The target was bacterial DNA polymerase III, possibly a single domain of it.

Target sequence: MEVNDIVLFDHQLLLNRSNNIDYKEGIIKSTISLMNFLKKNDLLIGIDPFNEDGSIKENIVIRKSNVTDEGFQLFVKPVNNWWNALDRGTPPEKVTILENGLKKILAAKK

Starting nanobody, numbered sequentially along the chain: QVQLVESGGGLVQAEGSLRLSCLVSGDIFAVDLKGWYRQAPGKQREFVARILFLGVTEYADSVRGRFTISKDNSKKTLYLQMGSLQPEDTAVYYCRLESYEDYWGQGTQVTVSS

Computed backbone of the complex, before any changes:
């Protein structure tokens, strides 16, 4: 397990859990926010989750090798904390939990 | 390791109500798929209800309008409120958590007498 390039995020896996339109829309909106956050903060390696027209790619899979060490630390806990907040009604555009998580991760490097 | 423990089953008369609980030991993620299944004697396990991210719910046709699934992520608990119970609802009820791995509880017996 630890020697493998583990999957941190799989868009199609989450999207295909239901044909419910509101669910699919929620997965798409949250994926856009997360991928935009990762890209804007230079946390991705060797992958671009967006098409040239700005839309998200359909087959996004983020593996451990696709993120910096800081990006991996974001997936350890802050990303799930953010998912939980969305589940309780936080708008998907609000990435404050991710911002605070990254700030703490970067501060720990000093 | 994730473990699921169901409770709230029992014997109830037709038209009665029960509330099942499923306590999850371990980390629960909002994006995990959470559900209830049941198995009557001599039958295959069948889907009852599931709750998805953002609170989207789905039900088997046989229980729609009578059963309500809900969750409380902070208490790590999944619920099934069962109303208007009929003898054909008699089964062992299992909770299920689908993350990248698939976890099942031990089951709780629900018996509906006529």

All structures and binding effects described here were computed, and none was measured.

Round 1 made R50L/L52Q in the binder's CDR2 and ranked far lower than the parent, the best design so far. L52 had rested against target R17, S18 and Y23, while R50 only grazed R17. The variant could not be placed reliably, so there were no new contacts to compare. A polar glutamine may have suited the surface of Y23 poorly, but the two edits could not be separated.

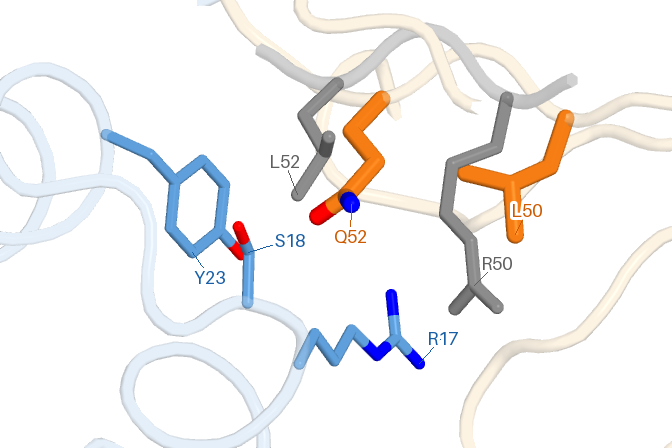
R50L/L52Q near target R17, S18 and Y23, with old side chains in gray, new ones in orange and target residues in blue. Each close-up shows one of several predicted models, with close polar atoms joined by dashes; the text counts only contacts that most of the models share.

F29L in CDR1, the edit of round 2, was predicted to strengthen binding and was carried forward. Leucine lay against target N80 as phenylalanine had, and binder Y100 in CDR3 gained contact with target L14. The smaller side chain may have let the loops settle differently, though the local contacts did not explain the gain.

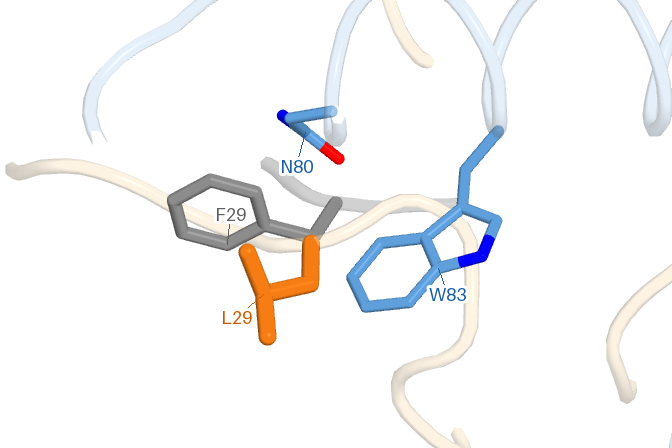
F29L beside target N80 and W83.

In round 3, A30P/Y100T ranked lower. In CDR1, proline kept alanine's contacts with target W83 and N84 and reached D87, but the backbone hydrogen bonds from binder positions 28 and 30 to target N80 disappeared. Y100 had covered target L8, F9, D10, L13 and L14, whereas threonine made no lasting contact. Losing that broad aromatic surface was a plausible cost.

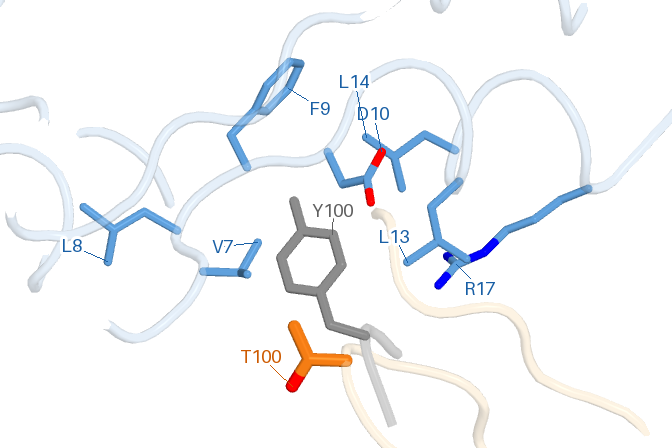
Y100T with target residues V7 to D10, L13, L14 and R17.

Round 4 tried L52Y/F53A in CDR2, and predicted binding was much weaker. Tyrosine retained leucine's contacts and added a hydrogen bond to the target R17 backbone. Alanine only brushed target Y23 and D87, where phenylalanine had also engaged I27, W83 and L86. Binder E58 lost its hydrogen bond to target S18 as well. Uncovered hydrophobic surface or crowding by the tyrosine could have been responsible.

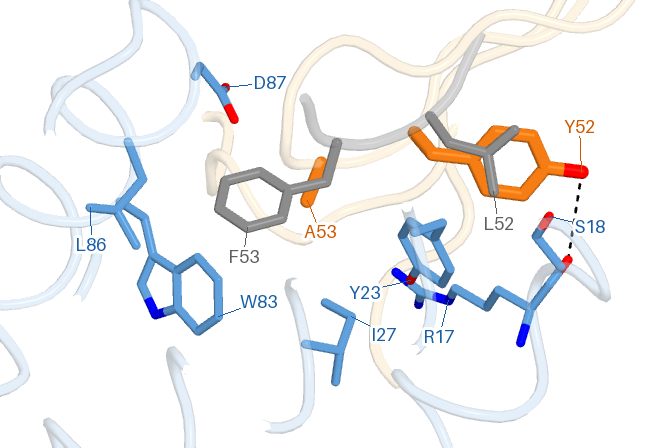
L52Y/F53A among target R17, S18, Y23, I27, W83, L86 and D87.

L29F/L33P, both in CDR1, ranked lower in round 5. The two positions kept their respective contacts with target N80 and R17, and binder D32 gained a salt bridge to R17. However, binder Y100 lost target L14, the contact gained in round 2. Undoing F29L probably contributed, leaving the effect of proline uncertain.

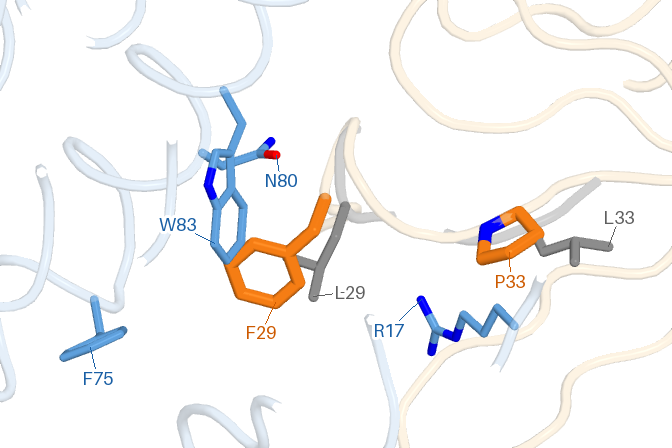
L29F/L33P near target R17, F75, N80 and W83.

Round 6 combined A30P/F53P, was predicted to bind more tightly, and supplied the next parent. P30 lay against target N80, W83 and N84, although the backbone hydrogen bonds to N80 were lost. P53 touched only Y23 and W83, but neighboring binder L54 now reached target I27, W83 and L86, which phenylalanine had covered. Proline restricts the backbone, so the pair may have shaped the loops to seat L54 on this hydrophobic patch. Neither edit was tested alone.

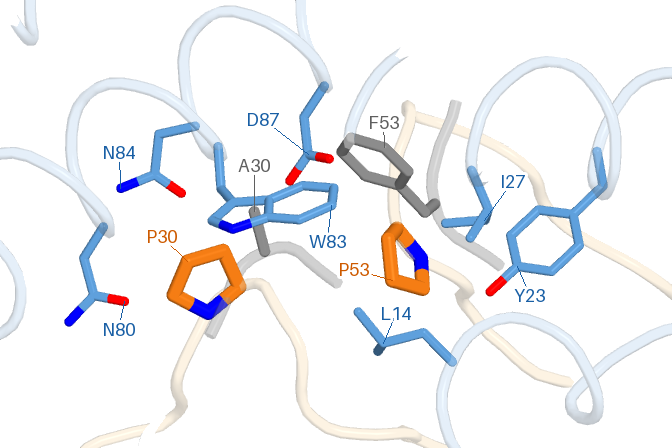
A30P/F53P with target L14, Y23, I27, N80, W83, N84 and D87.

With G55L/E58R in CDR2, round 7 ranked far lower. In the parent, the G55 backbone had hydrogen bonded to target D87, and E58 to target S18. No dependable model of the new complex emerged. Glycine permits turns that leucine strains, and arginine reverses glutamate's charge, so either edit could have disrupted these polar contacts.

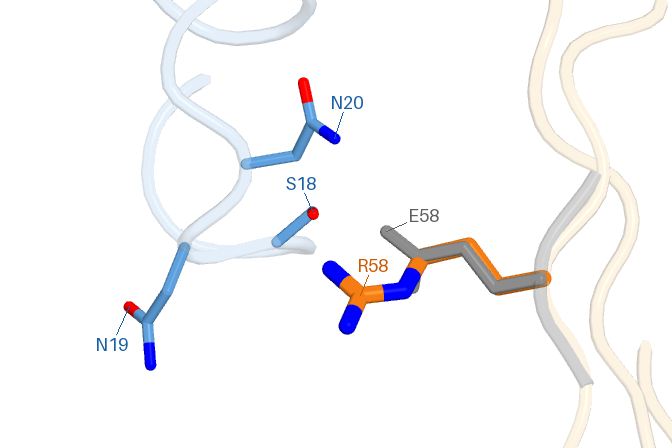
E58R near target S18, N19 and N20, with the variant overlaid on the parent's pose.

Round 8 introduced L29V/Y100N, which was predicted to weaken binding greatly. Valine lost leucine's faint contact with target N80. Asparagine reached only target V7, whereas tyrosine had also met D10 and L13. Binder P30 came away from target N80, W83 and N84, suggesting a wider shift that a new salt bridge from framework K71 to target D87 did not offset.

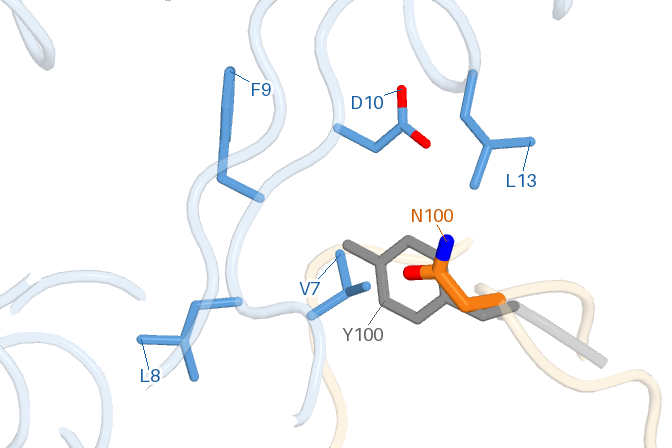
Y100N beside target V7 to D10 and L13.

The lone edit of round 9, P53M, ranked far lower. Methionine kept contact with target W83 but lost Y23, and binder L54 lost W83. Because nothing else was edited, this showed that the predictions preferred proline to methionine here. A long, flexible side chain may have competed with L54 or loosened the loop that positioned it.

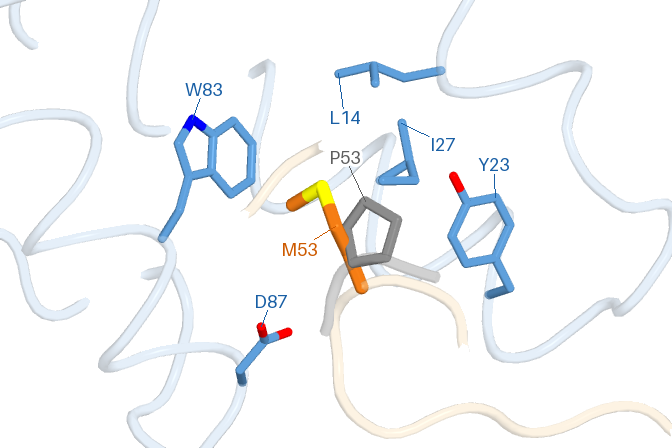
P53M among target L14, Y23, I27, W83 and D87.

For E58S/Y100L in round 10, predicted binding was much weaker. The shorter serine did not keep glutamate's hydrogen bond to target S18, and leucine merely skimmed V7, D10 and L13, where tyrosine had sat closely. Binder P53 also lost target W83. Hydrophobicity alone seemed unable to replace the ring's reach, although E58S may have shared the cost.

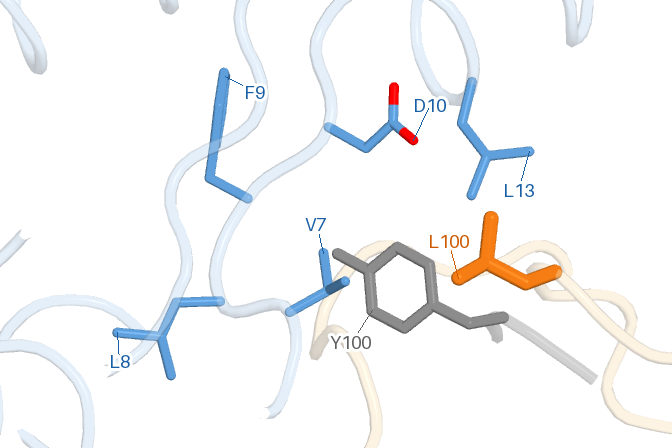
Y100L facing target V7 to D10 and L13.

Round 11 paired P53I/Y100V and ranked lower. Isoleucine touched target W83 and D87 but left Y23, and binder L54 again lost W83, as it had with methionine. Valine kept only a marginal contact with target V7. Both edits thus appeared to disturb useful packing.

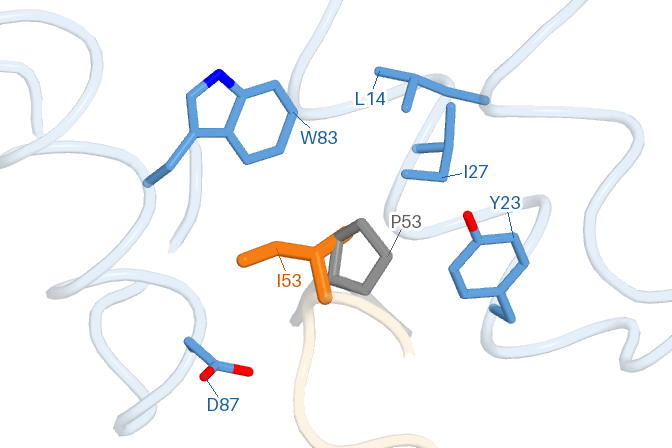
P53I with target L14, Y23, I27, W83 and D87.

D32S/Y100S was predicted to weaken binding sharply in round 12. Serine at CDR1 position 32 gave up aspartate's slight contact with target R17, along with its complementary charge. S100 retained V7 but lost D10 and L13. Binder P30 left its site while binder I28 picked up target F72 and V76, which suggested that CDR1 had shifted across the surface.

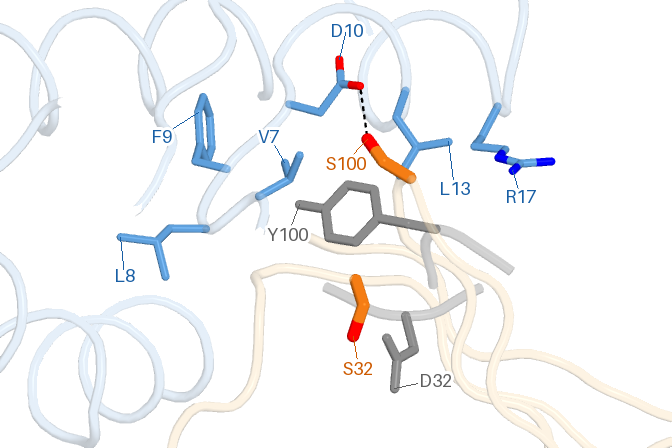
D32S/Y100S near target V7 to D10, L13 and R17.

In round 13, V31I/P53F ranked lower. Isoleucine in CDR1 reproduced valine's contacts with target L14 and W83 and its backbone hydrogen bond to R17. Phenylalanine covered target I27, W83, L86 and D87, but binder L54 lost I27 and W83. The two CDR2 residues apparently competed for one patch, though a cost from V31I could not be excluded.

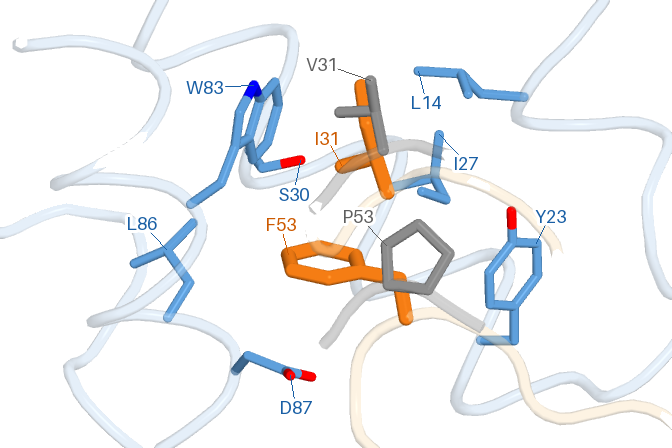
V31I/P53F among target L14, Y23, I27, S30, W83, L86 and D87.

Round 14 made L33A/R50K, was predicted to strengthen binding, and became the parent. Alanine mostly withdrew from target R17, against which leucine had rested. Lysine formed a hydrogen bond to the R17 backbone, where arginine had made only glancing contact, and binder P53 lost target W83. Trimming position 33 may have made room for lysine's amine to reach a backbone carbonyl, but the gain could be assigned only to the pair.

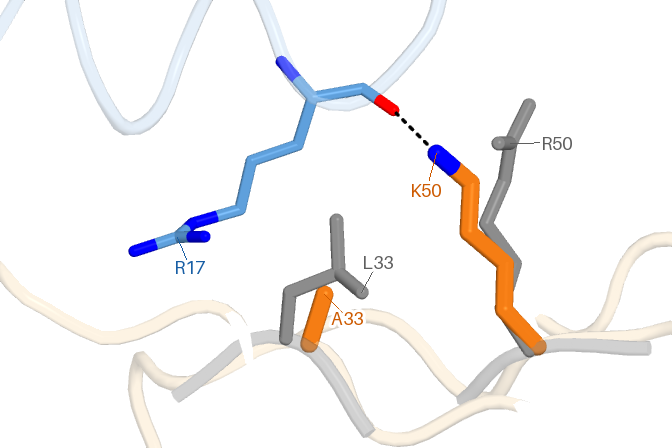
L33A/R50K around target R17.

P30Y/L52D ranked far lower in round 15, and its position on the target could not be modelled with confidence. P30 had fitted against target N80, W83 and N84, and L52 against R17 and Y23. Tyrosine may have been too bulky for the first site, and burying aspartate's charge against Y23 could have been costly at the second.

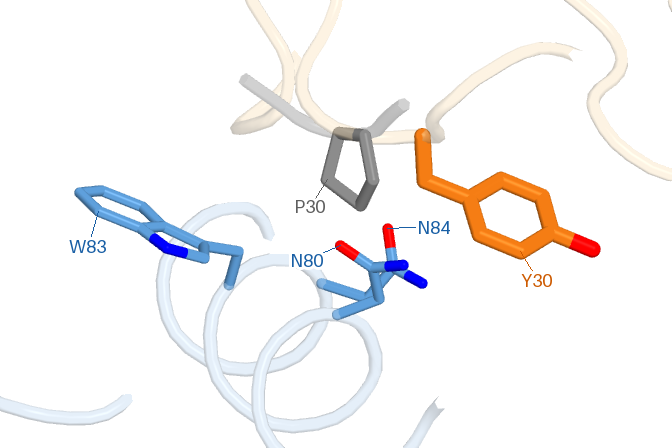
P30Y near target N80, W83 and N84, with the variant overlaid on the parent's pose.

Round 16 tested L54F/S99A, which was predicted to bind far more weakly. Phenylalanine kept most of leucine's contacts but exchanged target W83 for Y23, and binder G55 lost its hydrogen bond to target D87. In CDR3, A99 gained a backbone hydrogen bond to target R17, while binder Y100 lost one to the target L8 backbone. The larger ring may have displaced CDR2, but both loops changed and the cause remained uncertain.

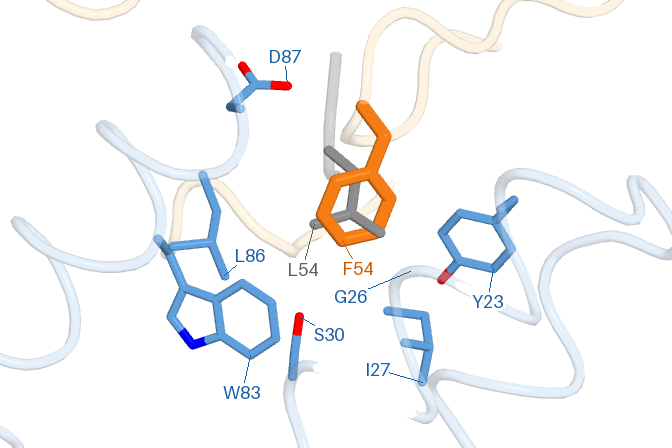
L54F with target Y23, G26, I27, S30, W83, L86 and D87.

V31T left predicted binding about the same in round 17 and was not kept. Threonine, branched and sized like valine, preserved the contacts with target L14 and W83 and the backbone hydrogen bond to R17. The site evidently tolerated a hydroxyl without rewarding it.

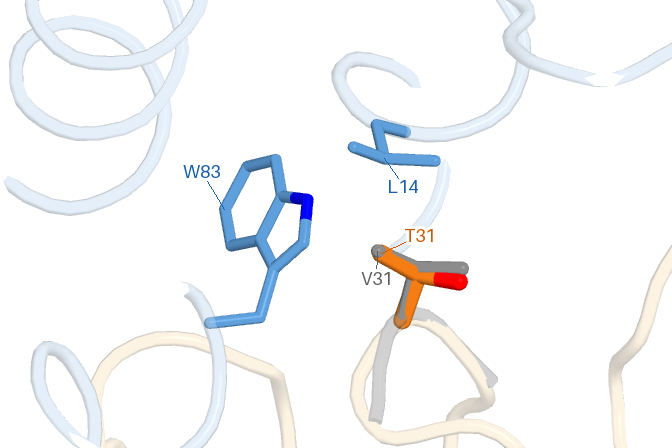
V31T beside target L14 and W83.

In round 18, K34M in CDR1 ranked level with the parent, which was retained. Neither lysine nor methionine made steady contact with the target, consistent with the neutral result. A backbone hydrogen bond gained between binder S99 and target R17 brought no evident benefit.

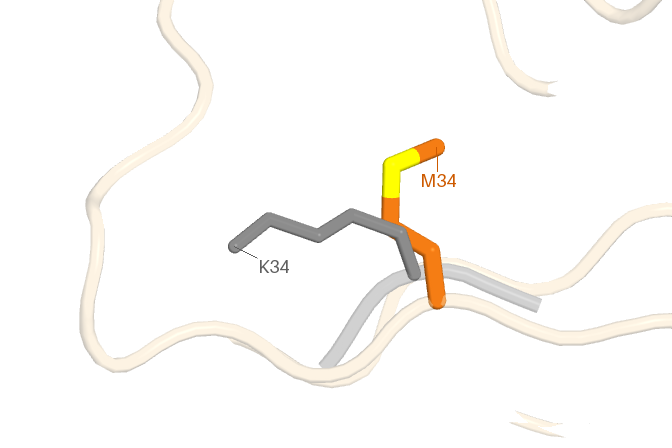
K34M, with no target residue close enough to be drawn.

The best design overall came from round 14 and carried F29L/A30P/L33A/R50K/F53P. It ranked far higher than the starting nanobody, and its interface was predicted with confidence.

Final sequence: QVQLVESGGGLVQAEGSLRLSCLVSGDILPVDAKGWYRQAPGKQREFVAKILPLGVTEYADSVRGRFTISKDNSKKTLYLQMGSLQPEDTAVYYCRLESYEDYWGQGTQVTVSS

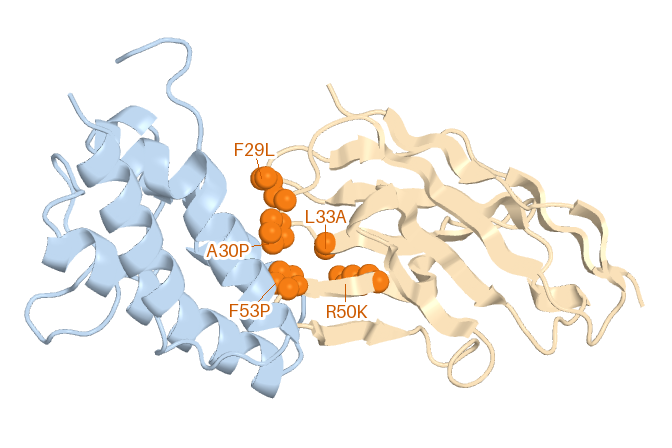
The final complex, with the target in pale blue, the binder in pale orange and the side chains that differ from the start as orange spheres.

The predictions favored close hydrophobic packing on the target's helices. Binder L54 covered target G26, I27, W83 and L86, apparently helped by a compact proline at 53, while binder L52 and V56 lay against target Y23. In CDR1, P30 fitted target N80, W83 and N84, and a small branched residue at 31, valine or threonine, met L14 and W83. Leucine was preferred to phenylalanine at 29.

Polar contacts bordered this core. Target R17 formed hydrogen bonds with the backbones of binder V31 and E98, and through its own backbone with K50, which was favored together with a small A33. Target D87 bonded to the backbones of binder L54 and G55, and target S18 to binder E58. Y100 offered both a ring for target V7 and L13 and a hydrogen bond to the L8 backbone.

The predictions argued against larger side chains at 53 once proline was in place. They also disfavored variants with smaller residues at 100, glutamine, aspartate or tyrosine at 52, bulk at 30, 54 or 55, or no glutamate at 58, although these changes were only tested alongside other edits.